A tyrosine on a helix of the bacterial ribonuclease VapC marks the site this nanobody is designed to cover, among phenylalanines and leucines bordered by charged residues. All structures and binding effects here are model predictions, so experiments might show something different.

Target sequence: MILVDTSVLIDFFKGNTNEKVEKFEWILKNKIPFGITHLIYQEILQGAKDEKEFELLKEYLSIQPFYELTKGKESYEEAALLYFKCKKRGINLRSTVDVIIAQIAIENNLYLLHNDRDYSKIAEVENRLKEY

Starting nanobody: AVQLQASGGGFVQPGGSLRLSCAASGFTKNIVLSNWFRQAPGKEREFVSEIWRASGKTYYADSVKGRFTISRDNSKNTVYLQMNSLRAEDTATYYCAKIDLFAPGGGDYIYWGQGTQVTVSS

Backbone model:
Amino acid sequence: MILVDTSVLIDFFKGNTNEKVEKFEWILKNKIPFGITHLIYQEILQGAKDEKEFELLKEYLSIQPFYELTKGKESYEEAALLYFKCKKRGINLRSTVDVIIAQIAIENNLYLLHNDRDYSKIAEVENRLKEY
Amino acid sequence: AVQLQASGGGFVQPGGSLRLSCAASGFTKNIVLSNWFRQAPGKEREFVSEIWRASGKTYYADSVKGRFTISRDNSKNTVYLQMNSLRAEDTATYYCAKIDLFAPGGGDYIYWGQGTQVTVSS
Repeated sequence: MILVDTSVLIDFFKGNTNEKVEKFEWILKNKIPFGITHLIYQEILQGAKDEKEFELLKEYLSIQPFYELTKGKESYEEAALLYFKCKKRGINLRSTVDVIIAQIAIENNLYLLHNDRDYSKIAEVENRLKEY
Repeated sequence: AVQLQASGGGFVQPGGSLRLSCAASGFTKNIVLSNWFRQAPGKEREFVSEIWRASGKTYYADSVKGRFTISRDNSKNTVYLQMNSLRAEDTATYYCAKIDLFAPGGGDYIYWGQGTQVTVSS
């Protein structure tokens, strides 16, 4: 199934045109199941311009499937190892959040739809991260 | 929570042109595509044209291909229908619709505008 990242959703909500938003439109048109994470939900809601927009986004996003880490503290250990593997290869990830989202995608066997170089860099190190 | 205002209708001679506009207000972030439909008296409402918001891909009914052009201006949340080479059979009330494939409840939701009359007569 497909996990849709903040980077794509923000572009979609802004009406920006790019290949990743076109893929998201295809997902919507064909009723292909997709989900988000609680972190993605938070990131989108934080970007609302006012309380009215916040409540509307909350209503629309809250009905989607939410994926999460499945192994308790072991999930965080694996995410830390992934970050460490990237660092050893000279890949300096900008955010711990990206690594957690990547770990969620791996653990739930999801294809990640994103528009953020950091995820592509993670996928170069970790072939279990599948990109959509 | 989306309101649509259609405008630009009128009277025109066969072979003439009109440009319709459909402006959206309210929460428009999850609108995926826009359509034009038309309905002549005593007939069912029929599809005219469609445009996708992000890709800009367009679709037309066979009866209007080559004569009508749909376009959009995402910065103004507005969709246009340029109607050229108008014929008597194009006489109808034209309706814009905007479609939310991301609606609460997981289903499609269609927002309809008020119609604008197009009359093609000599």

Each chain is numbered sequentially, without an antibody scheme. Substitutions are always in the binder, and each mutant is built on the current lead, the best design so far.

## Positions 29, 55 and 108

Q: Binder Lys29 in CDR1 touches target Phe13 and pairs with Glu53. Binder Ser55 in CDR2 meets target Glu22 and Glu25, and binder Asp108 in CDR3 pairs with target Lys31. Is K29W+S55R+D108Q likely to hurt the interaction?

A: Yes, it is predicted to hurt, and no reliable pose emerges. Removing two salt bridges is a plausible cause, though no substitution can be singled out.

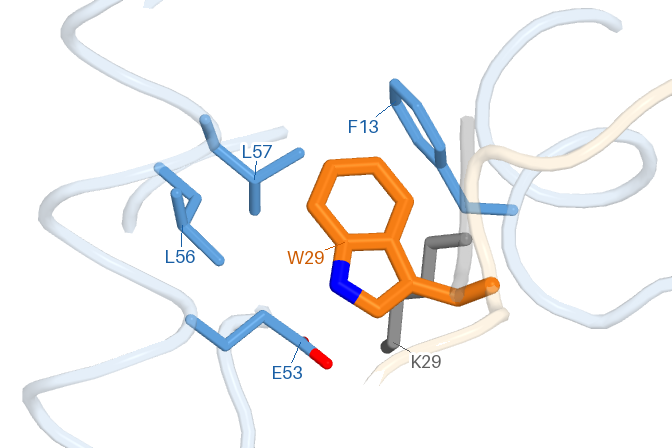
K29W is shown with the old side chain gray, the new one orange, and target Phe13, Glu53, Leu56 and Leu57 blue. Only one of the repeated predictions is pictured each time, with dashes for its possible hydrogen bonds; the text follows the consensus of the predictions, so the two can differ.

## Positions 102 and 104

Q: Binder Phe102 in CDR3 nestles among target Phe13, Phe24, Phe34 and Tyr60, while binder Pro104 grazes target Ile63. Is F102Y+P104R likely to harm binding?

A: Yes, harm is predicted, and the binder's placement becomes uncertain. A hydroxyl may be costly to bury among those rings, but the arginine could also be responsible.

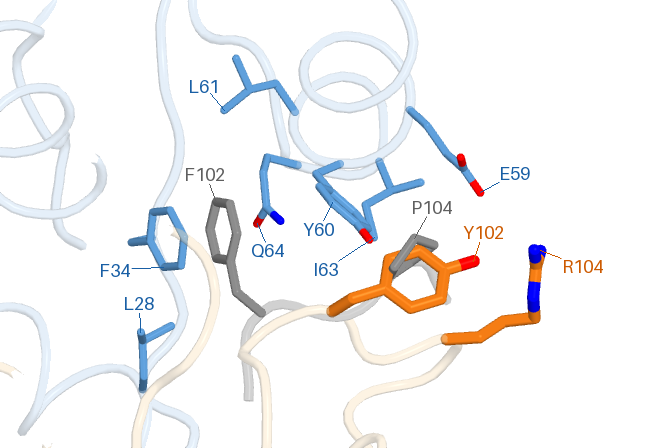
F102Y+P104R is overlaid on the earlier pose, near target Phe34, Tyr60 and Ile63.

## Position 53

Q: Binder Arg53 in CDR2 hydrogen-bonds to the backbone of target Phe12. What does R53V do to affinity?

A: Predicted affinity decreases, with no dependable pose. Valine's side chain cannot donate that bond, which may help seat the starting loop.

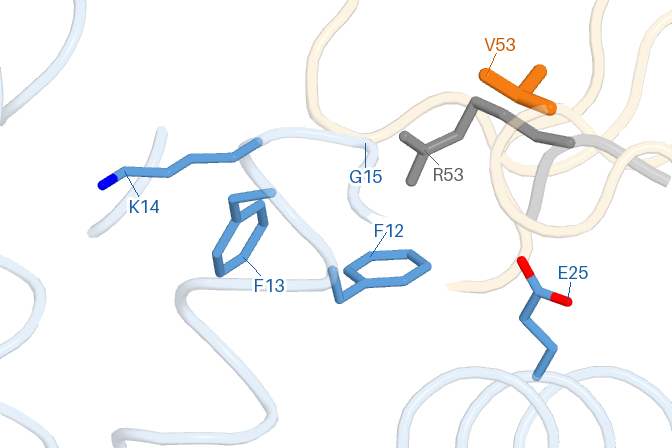
R53V appears beside target Phe12, Phe13 and Glu25.

## Position 30

Q: Binder Asn30 in CDR1 rests against target Tyr60. Is N30F predicted to improve on the current lead?

A: Yes, it is an improvement and becomes the lead. The new ring reaches target Phe13 and Leu57 as well as Tyr60, probably covering nonpolar surface that a small amide leaves exposed. Binder Tyr59 and Asp100 also gain hydrogen bonds to target Lys29 and Tyr60, respectively.

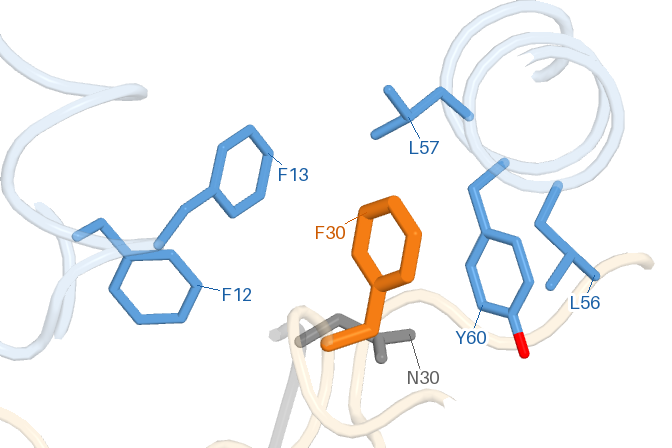
N30F is shown with target Phe13, Leu57 and Tyr60.

## Position 108

Q: Binder Asp108 forms a salt bridge with target Lys31. If D108L were the only difference, would binding remain the same?

A: No, it is expected to decrease. Leucine finds no lasting contact, which suggests that the charge pair is useful in this lead.

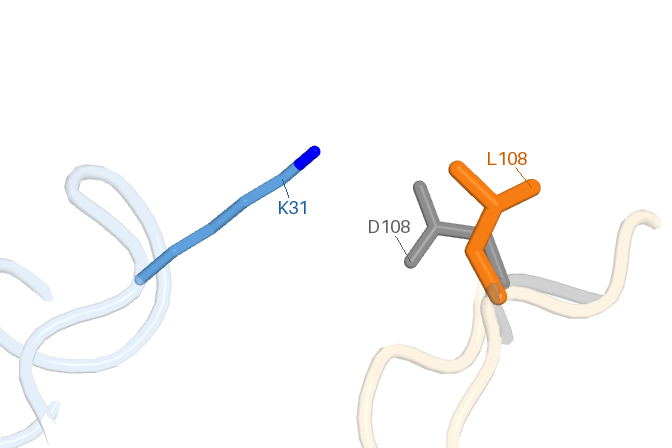
D108L is shown with target Lys31.

## Position 52

Q: Binder Trp52 in CDR2 lies across target Glu25 and Lys29. Is W52Q likely to hurt the interaction?

A: No, the modelled interaction stays about the same, and the lead keeps tryptophan. Glutamine touches only Glu25, while target Lys29 trades a hydrogen bond with binder Tyr59 for a salt bridge with binder Glu50. Gains and losses may cancel.

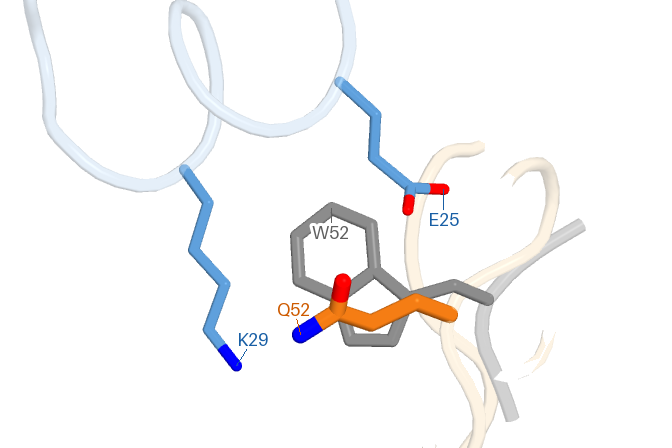
W52Q appears beside target Glu25 and Lys29.

## Positions 30 and 100

Q: Binder Phe30 covers target Phe13, Leu57 and Tyr60, and binder Asp100 in CDR3 hydrogen-bonds to that tyrosine. Is F30N+D100N likely to be harmful?

A: Yes, predicted binding suffers. Asn30 hydrogen-bonds to Tyr60 but leaves the other two residues, and Asn100 only brushes the tyrosine. Undoing the earlier gain at position 30 could explain the result.

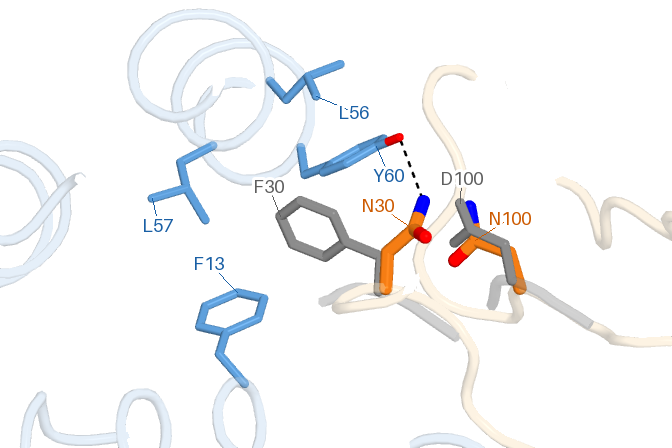
F30N+D100N is shown with target Phe13, Leu57 and Tyr60.

## Positions 31 and 100

Q: Binder Ile31 in CDR1 hardly reaches target Phe12, and binder Asp100 bonds to target Tyr60. How does I31P+D100F affect affinity?

A: Computed affinity falls. Pro31 has no stable contact, Phe100 meets the tyrosine without a hydrogen bond, and binder Phe27 loses target Glu53, Leu56 and Leu57. Proline may distort CDR1, although its effect is not isolated.

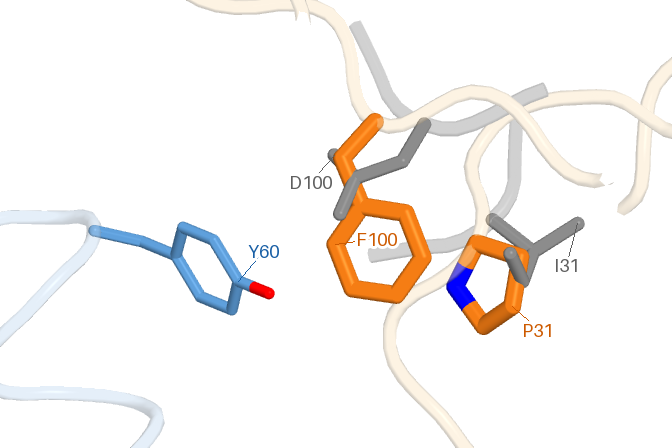
I31P+D100F is shown with target Tyr60.

## Positions 55 and 101

Q: Binder Ser55 touches target Glu22 and bonds to Glu25 through both backbone and side chain. Binder Leu101 in CDR3 leans on target Leu28. Is S55T+L101F predicted to be an improvement?

A: No, it is a step backward. Threonine keeps the hydrogen bonds and phenylalanine still meets Leu28, so the contacts do not explain the loss.

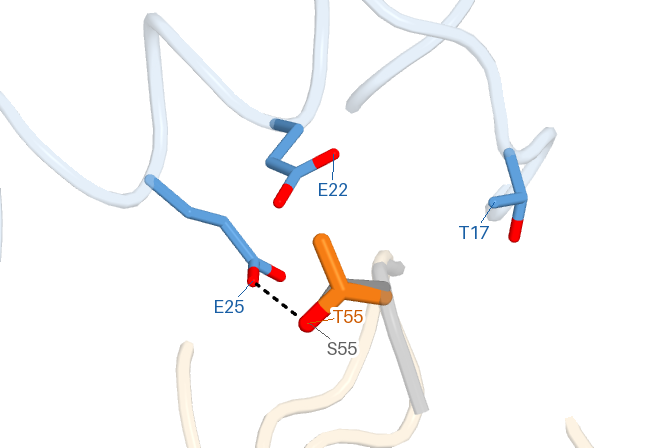
S55T appears beside target Thr17, Glu22 and Glu25.

## Positions 31 and 100 again

Q: Binder Ile31 skims target Phe12, and binder Asp100 bonds to target Tyr60. Would binding remain the same with I31W+D100S?

A: No, it is predicted to decrease. Tryptophan finds no steady partner, and serine scarcely reaches Tyr60. Other contacts shift both ways, but the mutant seems to give up a hydrogen bond with little in return.

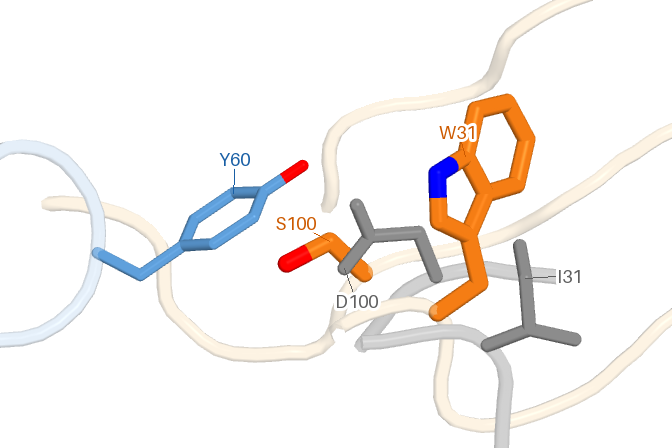
I31W+D100S is shown with target Tyr60.

## Positions 52 and 100

Q: Binder Trp52 spans target Glu25 and Lys29, while binder Asp100 holds target Tyr60. Is W52L+D100N likely to hurt?

A: No, it is predicted to help, and both substitutions enter the lead. Leu52 keeps the Glu25 contact, while Asn100 only grazes Tyr60. Binder Glu50 pairs with target Lys29, and the backbone of binder Arg53 bonds to target Glu25, though other hydrogen bonds disappear. A smaller nonpolar residue may let CDR2 settle differently, but neither substitution can be credited alone.

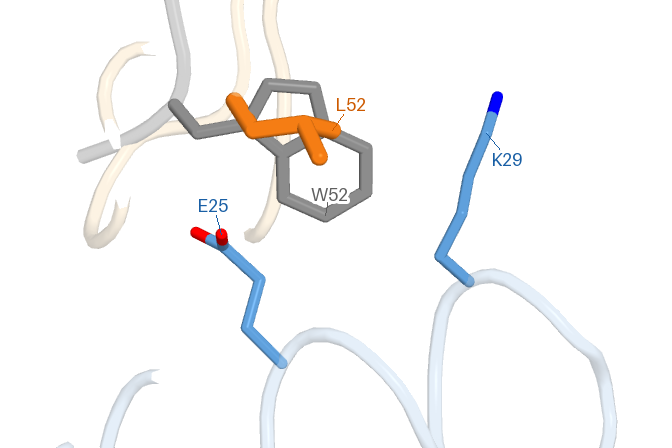
W52L appears beside target Glu25 and Lys29.

## Position 104

Q: Binder Pro104 now sits against target Ile63. Is P104Q likely to harm binding?

A: No, a benefit is predicted, and it is carried forward. Glutamine just brushes target Gln64, and binder Phe27 loses target Tyr60, so the contacts leave this gain unexplained.

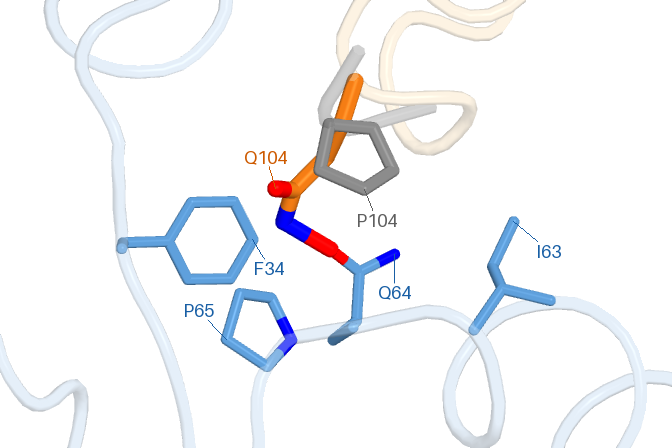
P104Q is shown with target Phe34, Ile63 and Gln64.

## Positions 29, 54 and 101

Q: Binder Lys29 touches target Phe13 and Glu53, the backbone of binder Ala54 in CDR2 bonds to target Thr17 and Glu25, and binder Leu101 meets target Leu28. What does K29T+A54V+L101P do to affinity?

A: Predicted affinity increases, and all three join the lead. Thr29 retains Phe13, and Pro101 retains Leu28. Val54 keeps the backbone bonds while fitting against target Phe12, Gly15, Thr17, Val21 and Glu25. Its branched side chain plausibly fills space that alanine leaves empty, though the other substitutions may contribute.

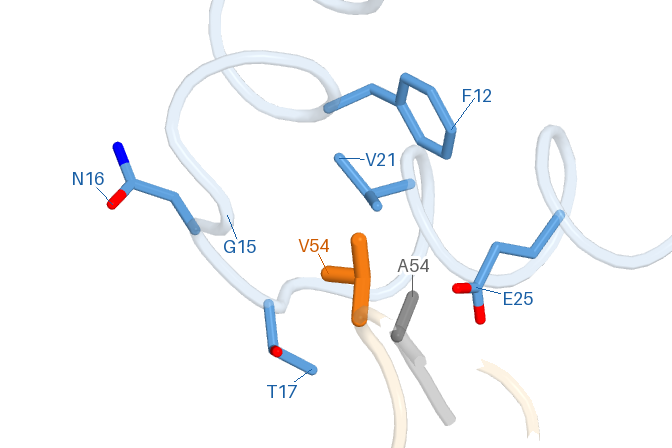
A54V appears among target Phe12, Gly15, Thr17, Val21 and Glu25.

## Position 55

Q: Binder Ser55 still touches target Glu22 and hydrogen-bonds to Glu25. Is S55L predicted to improve on the current lead?

A: No, it is a large step backward. Leucine preserves the Glu22 contact and the backbone bond but loses the side-chain bond. A greasy group replacing a hydroxyl beside a carboxylate is probably costly.

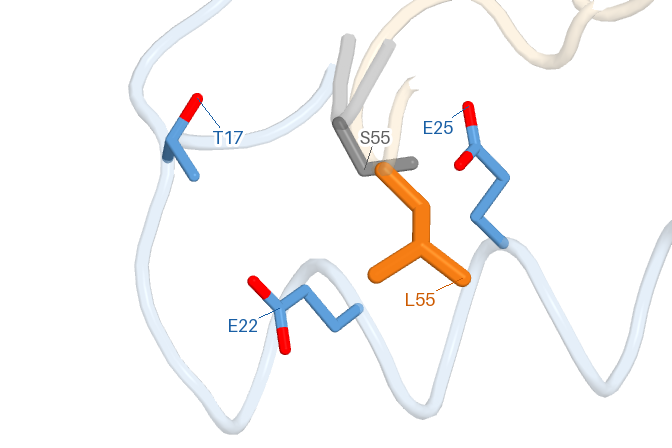
S55L is shown with target Thr17, Glu22 and Glu25.

## Positions 52, 53 and 57

Q: Binder Leu52 contacts target Glu25 and Lys29, binder Arg53 now only skims target Phe12 and Glu25, and binder Lys57, also in CDR2, has no regular partner. Would binding remain the same with L52R+R53Y+K57H?

A: No, it is expected to drop sharply, and no convincing pose remains. Together the substitutions may disrupt the fit of CDR2, but their separate roles are unknown.

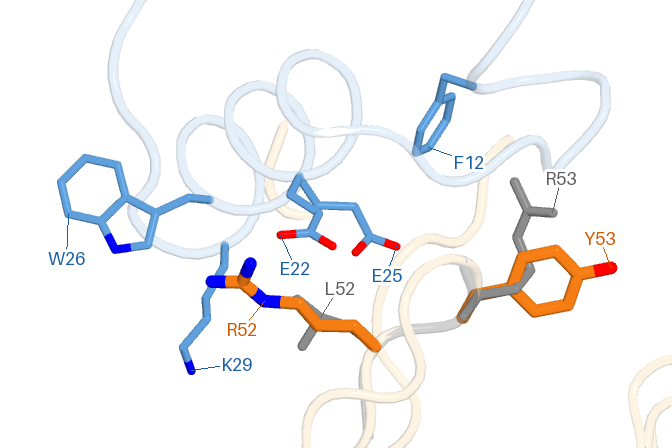
L52R+R53Y is overlaid on the earlier pose, near target Phe12, Glu25 and Lys29.

## Position 30 again

Q: Binder Phe30 lies against target Phe13, Leu56, Leu57 and Tyr60. Is F30Y likely to hurt the interaction?

A: Yes, it is predicted to hurt greatly. Tyrosine touches the same residues, while binder Phe27 loses target Leu56. The added hydroxyl probably sheds water without finding a partner in this nonpolar patch.

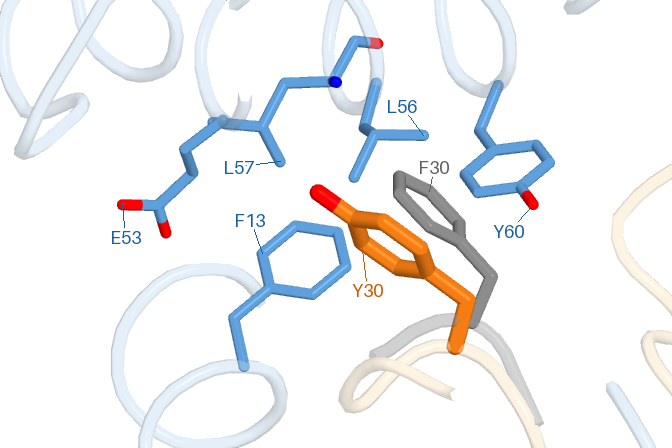
F30Y appears among target Phe13, Leu56, Leu57 and Tyr60.

## The resulting design

The best design carries K29T+N30F+W52L+A54V+D100N+L101P+P104Q. It is predicted to bind far better than the start, with moderate confidence in the modelled interface.

Final sequence: AVQLQASGGGFVQPGGSLRLSCAASGFTTFIVLSNWFRQAPGKEREFVSEILRVSGKTYYADSVKGRFTISRDNSKNTVYLQMNSLRAEDTATYYCAKINPFAQGGGDYIYWGQGTQVTVSS

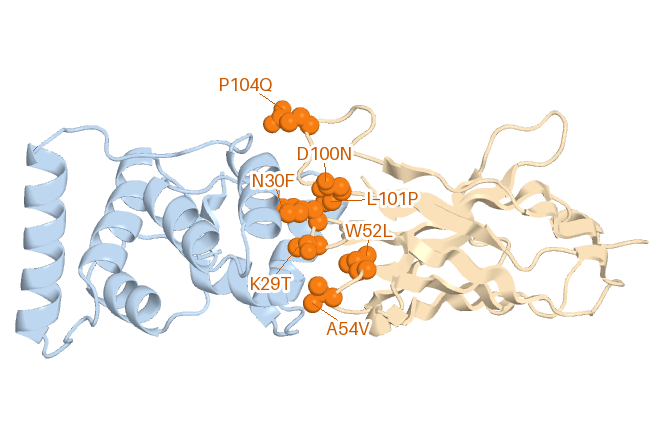
The final complex shows the target in pale blue, the binder in pale orange and the substituted side chains as orange spheres.

The predictions favor plain aromatic rings around target Tyr60. Binder Phe30 also covers target Phe13, Leu56 and Leu57, while binder Phe102 reaches target Phe12, Phe24, Leu28 and Phe34. Around target Glu25 they favor a compact CDR2, with serine's hydroxyl at 55, leucine at 52 and valine at 54, although the last two arrive alongside other substitutions. Binder Glu50 supplies a countercharge for target Lys29.

They argue against polar groups at binder position 30, leucine at 55 or 108, and valine in place of Arg53. Tyrosine at 102 and proline or tryptophan at 31 also look unfavorable, on the weaker evidence of combined substitutions.